# Shaping a minibinder against YbbH

The target is YbbH, a putative helix-turn-helix transcriptional regulator from bacteria.

Target sequence: MIISEREPALLMKMKALRPSLSRAEQQVVDYIIGHPETVIYLSVAGLAENSGVSDATVVRTCRSLGLNGYQDLKVTLAQDIVTPLQSIHEEINEGDSVSVIVDKVFQGTLHALNFTHDTLKVEAIEQAAEAIMKARTVIVMGLGNSHSVAIDLQHKLMRLGMLSIAFTDSHMQAIAASQLTPDDVVFAISHSGSSMDIVDSVRLAKDNGVKTISLTNIGISPLSKITDIQLYTASKETRFRIVALNSRIAQMAIIDVLYTVLASRLPEAVTGFHRLEKALNKKKY

The site spans the target's helices around V75 and F115 and its loop around I218. The binder has 63 residues, arranged as two helices joined by a loop.

Starting binder sequence: SPTPAEIMEMLKRIMRMLVDILYDLIDAADDGDDDEDIEALEEKVFNFMDEVQQLKEEVARQL

Backbone model:
Amino acid sequence: MIISEREPALLMKMKALRPSLSRAEQQVVDYIIGHPETVIYLSVAGLAENSGVSDATVVRTCRSLGLNGYQDLKVTLAQDIVTPLQSIHEEINEGDSVSVIVDKVFQGTLHALNFTHDTLKVEAIEQAAEAIMKARTVIVMGLGNSHSVAIDLQHKLMRLGMLSIAFTDSHMQAIAASQLTPDDVVFAISHSGSSMDIVDSVRLAKDNGVKTISLTNIGISPLSKITDIQLYTASKETRFRIVALNSRIAQMAIIDVLYTVLASRLPEAVTGFHRLEKALNKKKY
Amino acid sequence: SPTPAEIMEMLKRIMRMLVDILYDLIDAADDGDDDEDIEALEEKVFNFMDEVQQLKEEVARQL
């Protein structure tokens, strides 16, 4: 069902509720109504200053409007601004042709890559790369759909001359986690961040002082709550996607970023490539 | 009426604001209280970010 309201729902609510608000709350609402596009970029303190009220009054005004704090006000106001720019959404019918499926899969993949790119924090990439460079051993954990991603990371780190072992079995993950030391790093891959076998193994490693890195979809999850460094993809699963196709490609893109950063900074990366080339391409004479 | 380039700039600013809010919500959950209100707002923000990203991609094809 498409919900497209031509009228700004929040602004209309503010006008309706204004008479019941305190005088100070009315000052906040009046400023918002007059400057909706400015407000979405203001801090609580900025809105308070511009409205001539206290920070506490801004927070109370949000509550009086039925909003979950000032962040909810900003998001809801931004939705009012963006919604009129969107047209009617077309639903996709069952029995799509192969040509339509090709288009949808590529568009979904490109969307996940772009969305991940726009949400990615460079600082988190730098922290993860630094931890990996210092590690004696990088233990990679992934289950199910993250299995292939874990193997991809292990492979790329080994090509750089680093010791990396992927465990895609929960029993072996727990064994490894119990034996690791602060010289090691755990890199845990879970799209939902809710694979409890991985969470339990990461907790064991963290209890041993191991530096922990998570790769999850962006959001609140048990895994990202306990790791030291969080890397995020951004993709939304659809009802008719059989597997996490978009998340896997986005995860591999993050790994490629890490690989490239590491290759650019490791003195031994050139030596590792040289040793590998020698091993794989022996000349016969 | 705004040009596609002006719409794109607005959407980029909104996305940056939403990214900041989303990370703040994640940090608030880590600091102890798994408030259902925080989780509900996180979901609302993520879903809206997905919509903004789709619109950015549509507008980008007009540039």

All structures and binding outcomes here are computational estimates, and none has been measured. Each variant mutates the working design, meaning the best binder so far, and is compared with it.

## The binder's two helices

Does the variant with D30→T and F46→T make a weaker or stronger partner? D30 rests against the target's K225, and F46 against its F115, I218 and K236.

Far weaker, the prediction suggests. No reliable bound arrangement emerges. Losing a large hydrophobic ring is a plausible cause, though the mutations cannot be separated.

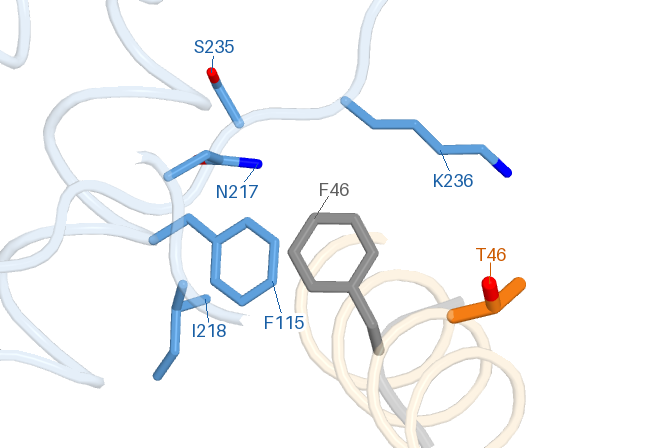
F46→T, overlaid on the earlier pose near target F115, I218 and K236, with the old side chain gray, the new one orange and target residues blue. Each close-up shows one of several predicted models, with close polar atoms joined by dashes; the discussion ignores those that don't recur across predictions.

What is expected from D30→R and E51→S? D30 lies against the target's K225, while E51 only grazes its Q86.

Binding is predicted to improve, and both mutations enter the working design. R30 hydrogen-bonds to the target backbone at S224, K225 and T227, while S51 makes no lasting contact. Arginine's reach and hydrogen-bond donors probably suit these backbone carbonyls.

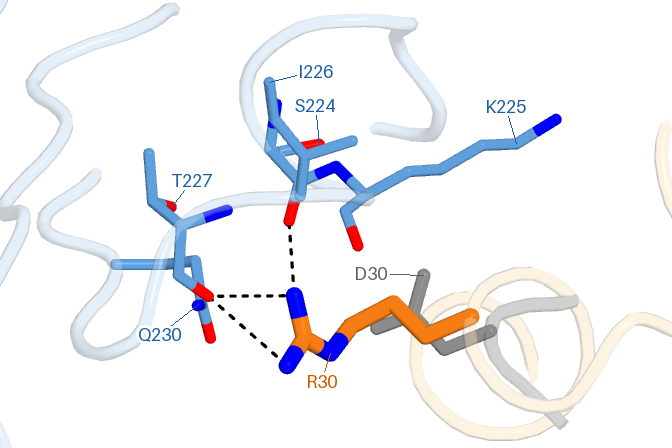
D30→R beside target S224, K225 and T227.

Is Y23→F with D37→N better, worse or a tie? Y23 hydrogen-bonds to the backbone of the target's T119 and touches its K121, I218 and Y232. D37 contacts the target's N68.

Far worse, as computed, with no dependable placement of the binder. Phenylalanine lacks tyrosine's hydroxyl, so the lost hydrogen bond may matter, although N37 could contribute.

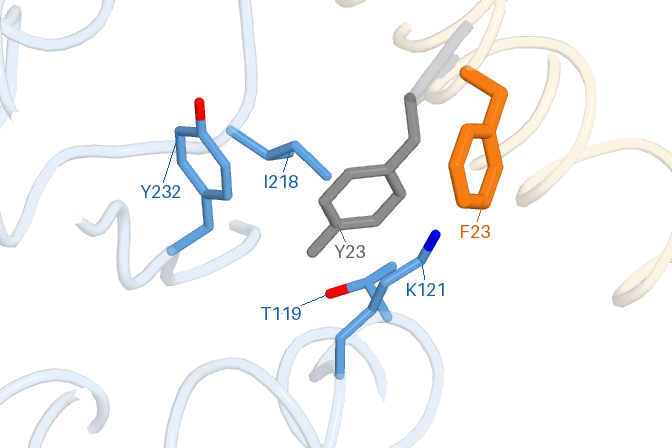
Y23→F, overlaid on the earlier pose near target T119, K121, I218 and Y232.

## Around the target's H111 and F115

Do D50→Y, Q54→S and L55→R weaken or strengthen the pairing? D50 hydrogen-bonds to the target's H111 and touches its F115 and K236. Q54 also meets that histidine, and L55 meets the target's L85.

They strengthen it in the model, and all three are kept. Y50 lies against the target's H111, F115 and K236 and hydrogen-bonds to its E90. S54 hydrogen-bonds to the histidine, and R55 retains the leucine contact. An aromatic ring with a small polar neighbor may fit this patch more closely.

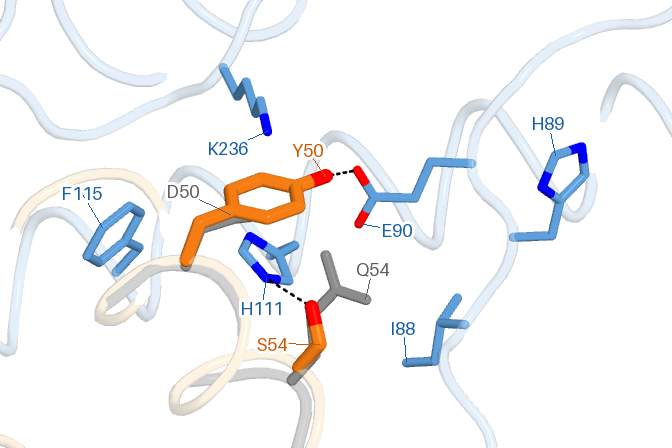
D50→Y and Q54→S near target E90, H111, F115 and K236.

How should binding respond to V19→T, I26→V and Q53→L? V19 touches the target's T119, I26 its I218, G219 and Y232, and Q53 its H111, N114 and F115.

It is expected to suffer greatly. T19 and L53 keep the same neighbors, but V26 reaches only the target's G219. Thinner packing may be responsible, along with the altered polarity at 19 and 53.

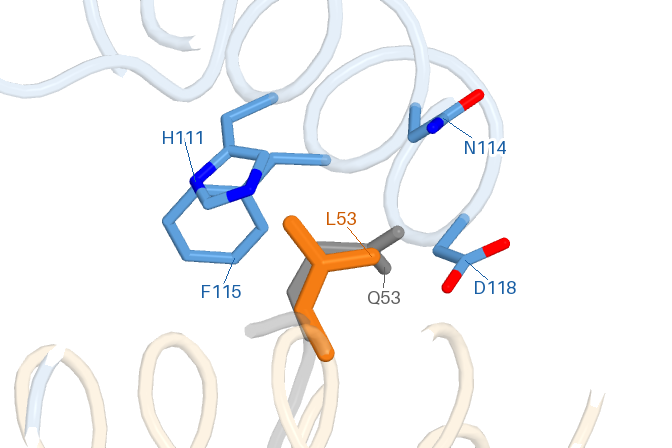
Q53→L beside target H111, N114 and F115.

How does the variant with I26→V, M49→Q and Y50→E rate? I26 contacts the target's I218, G219 and Y232. M49 and Y50 share its F115, and Y50 also bonds to its E90.

Much worse, by prediction. V26 again loses reach, Q49 stays against the target's F115, and E50 hydrogen-bonds to its S87, H89 and H111. Those bonds apparently cannot offset the loss of hydrophobic surface.

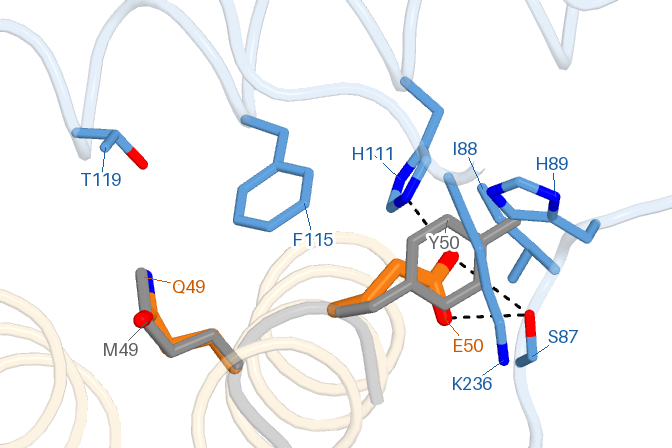
Y50→E and M49→Q near target S87, H89, H111 and F115.

Is the binder a weaker or stronger partner with S54→L and E57→D? S54 hydrogen-bonds to the target's H111, and E57 to its N114.

Apparently neither, in the model, so the working design stands. L54 leans on the target's H111, while D57 bonds to both its H111 and N114. Lost and gained bonds may balance.

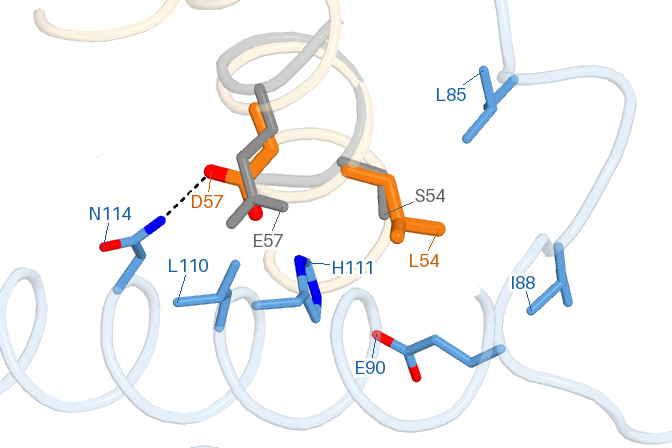
S54→L and E57→D near target H111 and N114.

## The edges of the site

What is the outlook for R13→Y with R30→T? R13 rests on the target's Y41, and R30 bonds to its backbone around K225.

Predicted binding is impaired. Y13 adds a hydrogen bond to the backbone of the target's I40, but T30 only brushes its K225. Threonine is probably too short to replace arginine's bonds.

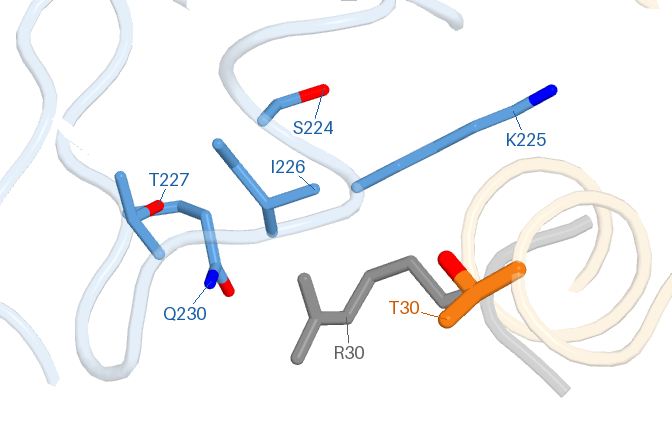
R30→T beside target S224, K225 and T227.

Does E42→S with E57→D come out better, worse or level? E42 lies against the target's I220, while E57 touches its H111 and bonds to its N114.

Better, as computed, and both mutations carry forward. S42 scarcely reaches the target's I220, and D57 keeps the bond to its N114. Removing a charge beside a hydrophobic residue may help. The earlier tie involving E57→D points toward position 42 without isolating it.

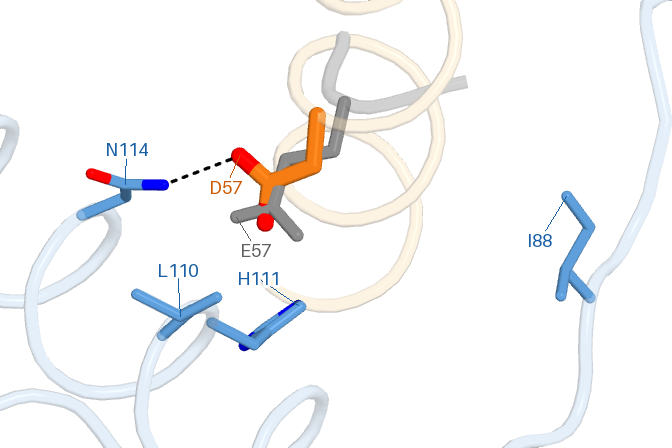
E57→D beside target H111 and N114.

## The middle of the interface and its flanks

Do E39→K, V45→L and M49→H give a weaker or stronger partner? E39 skims the target's I220, V45 sits on its V75, and M49 on its F115.

Much weaker, the model indicates. K39 has no stable contact. L45 and H49 keep their partners, but the binder's L18 and I21 lose the target's V75. Leucine may crowd them away, and polar histidine may suit position 49 poorly.

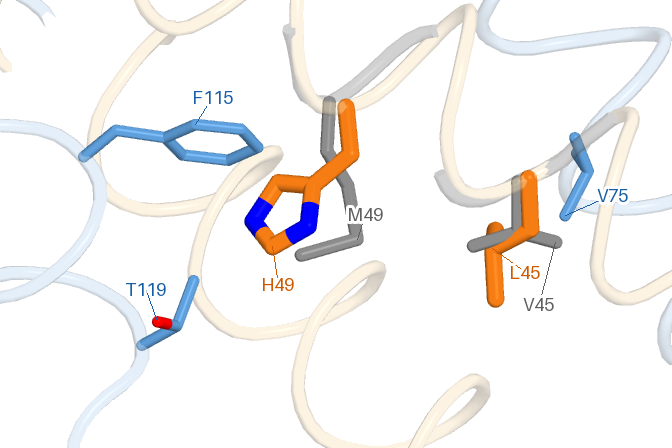
M49→H and V45→L near target V75, F115 and T119.

What should follow from R16→K, R30→D and Y50→E? R16 has no regular target partner. R30 bonds to the target backbone at S224 and T227, and Y50 covers its H111, F115 and K236.

Binding is expected to decline. K16 stays uninvolved, D30 loses the backbone bonds, and E50 keeps tyrosine's neighbors. The missing arginine bonds and aromatic ring are both plausible causes.

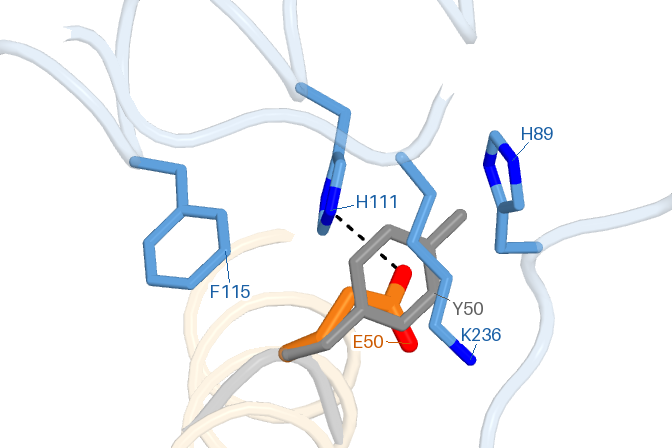
Y50→E beside target H111, F115 and K236.

Is L18→K with K44→G a gain, a loss or a tie? Both original residues touch the target's V75, and K44 also forms a salt bridge with its D72 and a hydrogen bond with its T76.

A predicted loss. K18 merely grazes the target's Q79, G44 makes no lasting contact, and the binder's I21 also loses its packing. Placing a charge in a hydrophobic patch while removing a salt bridge probably loosens this region.

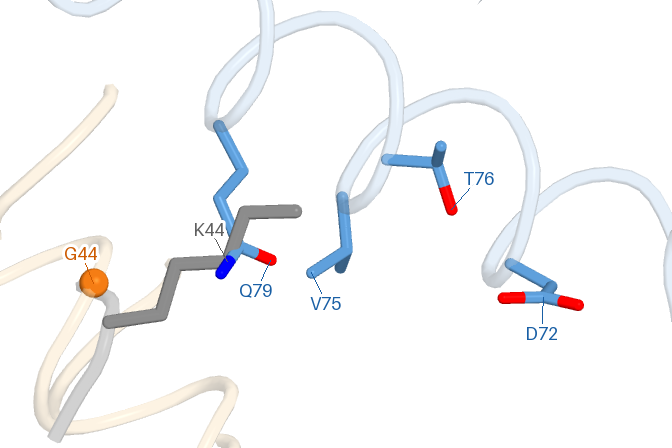
K44→G near target D72, V75 and T76.

Would F48→T, M49→G and E58→D loosen or tighten binding? F48 contacts the target's A78, Q79 and V82, M49 its F115, and E58 its I88.

Neither, the prediction suggests, and they are not adopted. All three positions lose contact, though T48 still meets the target's A78 and Q79. New contacts from the binder's M10, L11 and M15 may compensate, but the tie is not clearly explained.

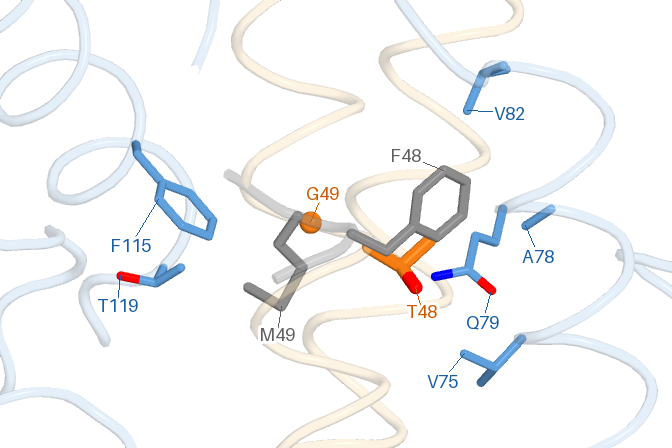
F48→T and M49→G near target A78, Q79, V82 and F115.

## The target's I218 loop and its surroundings

What is the forecast for A29→F and S42→V? A29 rests on the target's I220, which S42 only skims.

Predicted binding is comparable, leaving the working design unchanged. Both new residues touch the target's I220, and F29 also reaches its K225. Extra hydrophobic bulk here seems to add little.

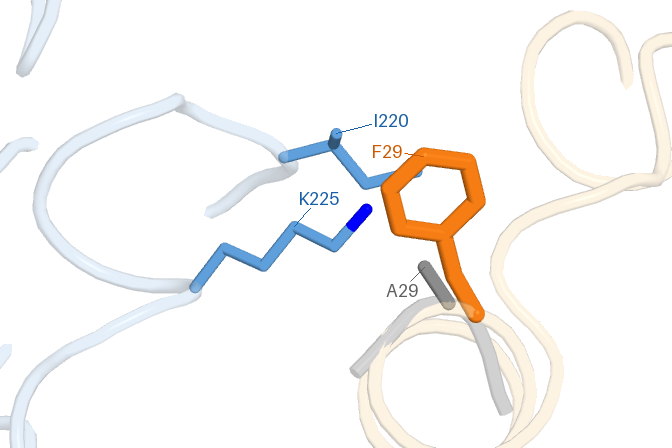
A29→F beside target I220 and K225.

Where does F46→H with Y50→H stand? Both original rings contact the target's F115 and K236, with F46 also on its I218 and Y50 on its H111.

Far worse, by computation. H46 makes only glancing contacts, and although H50 bonds to the target's H111, neither histidine packs against its F115. Smaller, more polar rings probably cover this surface poorly.

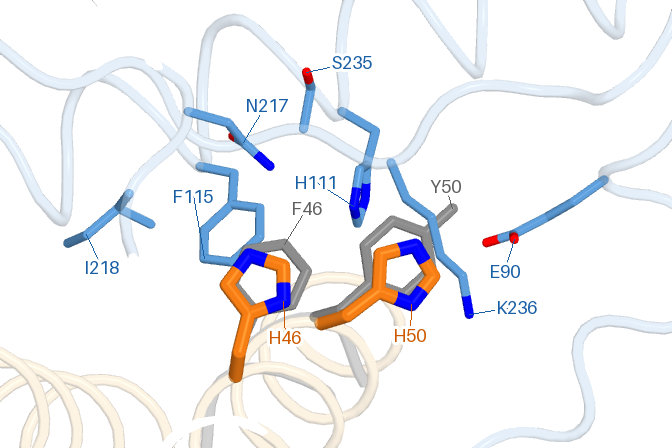
Y50→H and F46→H near target H111, F115, I218 and K236.

Is the variant with I14→L, F46→M and M49→R a weaker or stronger partner? I14 lightly touches the target's I40, Y41 and V82. F46 and M49 share its F115, with F46 also spanning its I218 and K236.

Far weaker, as modelled. L14 remains marginal, M46 just brushes the target's I218 and G219, and R49 bonds to its T119 while staying on its F115. Losing the ring and bringing a charge onto this patch may both be costly.

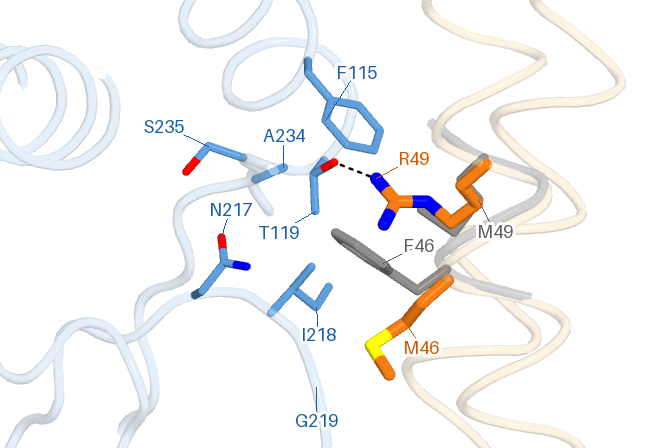
F46→M and M49→R near target F115, T119 and I218.

What can be expected of M10→F and Y23→E? M10 grazes the target's M1, Y41 and L85. Y23 bonds to the backbone of its T119 and lies against its K121, I218 and Y232.

Binding is predicted to weaken. F10 settles against the target's I3 and V82. E23 forms a salt bridge with its K121, but the binder's D20 loses that same bridge, and tyrosine's other contacts vanish. The exchange probably gives up more than it gains.

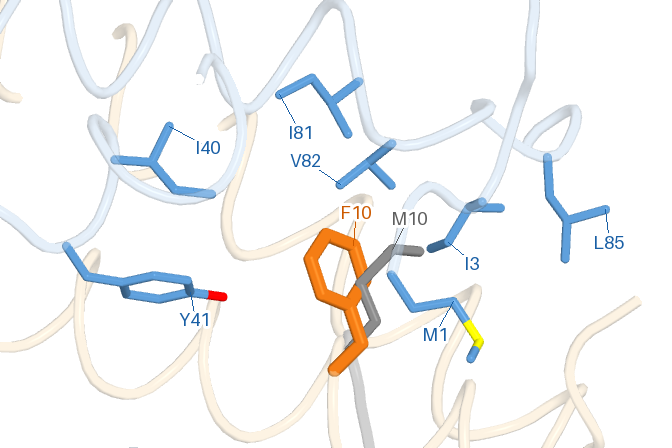
M10→F near target I3, Y41 and V82.

## The whole interface

The best design carries D30→R, E42→S, D50→Y, E51→S, Q54→S, L55→R and E57→D. It is predicted to bind far better than the starting binder, and its interface is modelled with confidence.

Final binder sequence: SPTPAEIMEMLKRIMRMLVDILYDLIDAARDGDDDEDIEALSEKVFNFMYSVQSRKDEVARQL

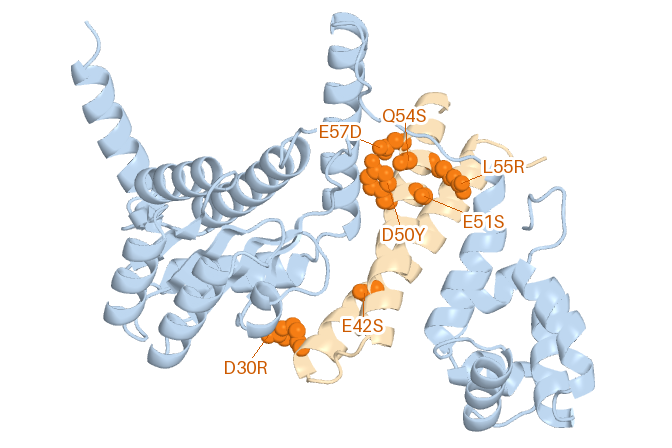
The final complex, with the target pale blue, the binder pale orange and side chains that differ from the start as orange spheres.

What does YbbH want from a binder? Every variant combines mutations, so preferences at single positions are inferences. The predictions favor aromatic F46 and Y50 around the target's F115, Y23 to combine packing with a bond to the target backbone, and a long hydrogen-bond donor, R30, near the target's S224 and T227. They also favor keeping hydrophobic L18, I26 and V45, a positive K44 opposite the target's D72, and a small uncharged residue at 42.

The predictions argue against shortening binder residues 26 or 30, replacing the rings at 23, 46 or 50, and putting sizeable polar or charged side chains at 18 or 49. Positions 29, 48 and 54 look more forgiving. Overall, they favor preserving hydrophobic packing and bonds to the target backbone over trading them for new polar side-chain contacts.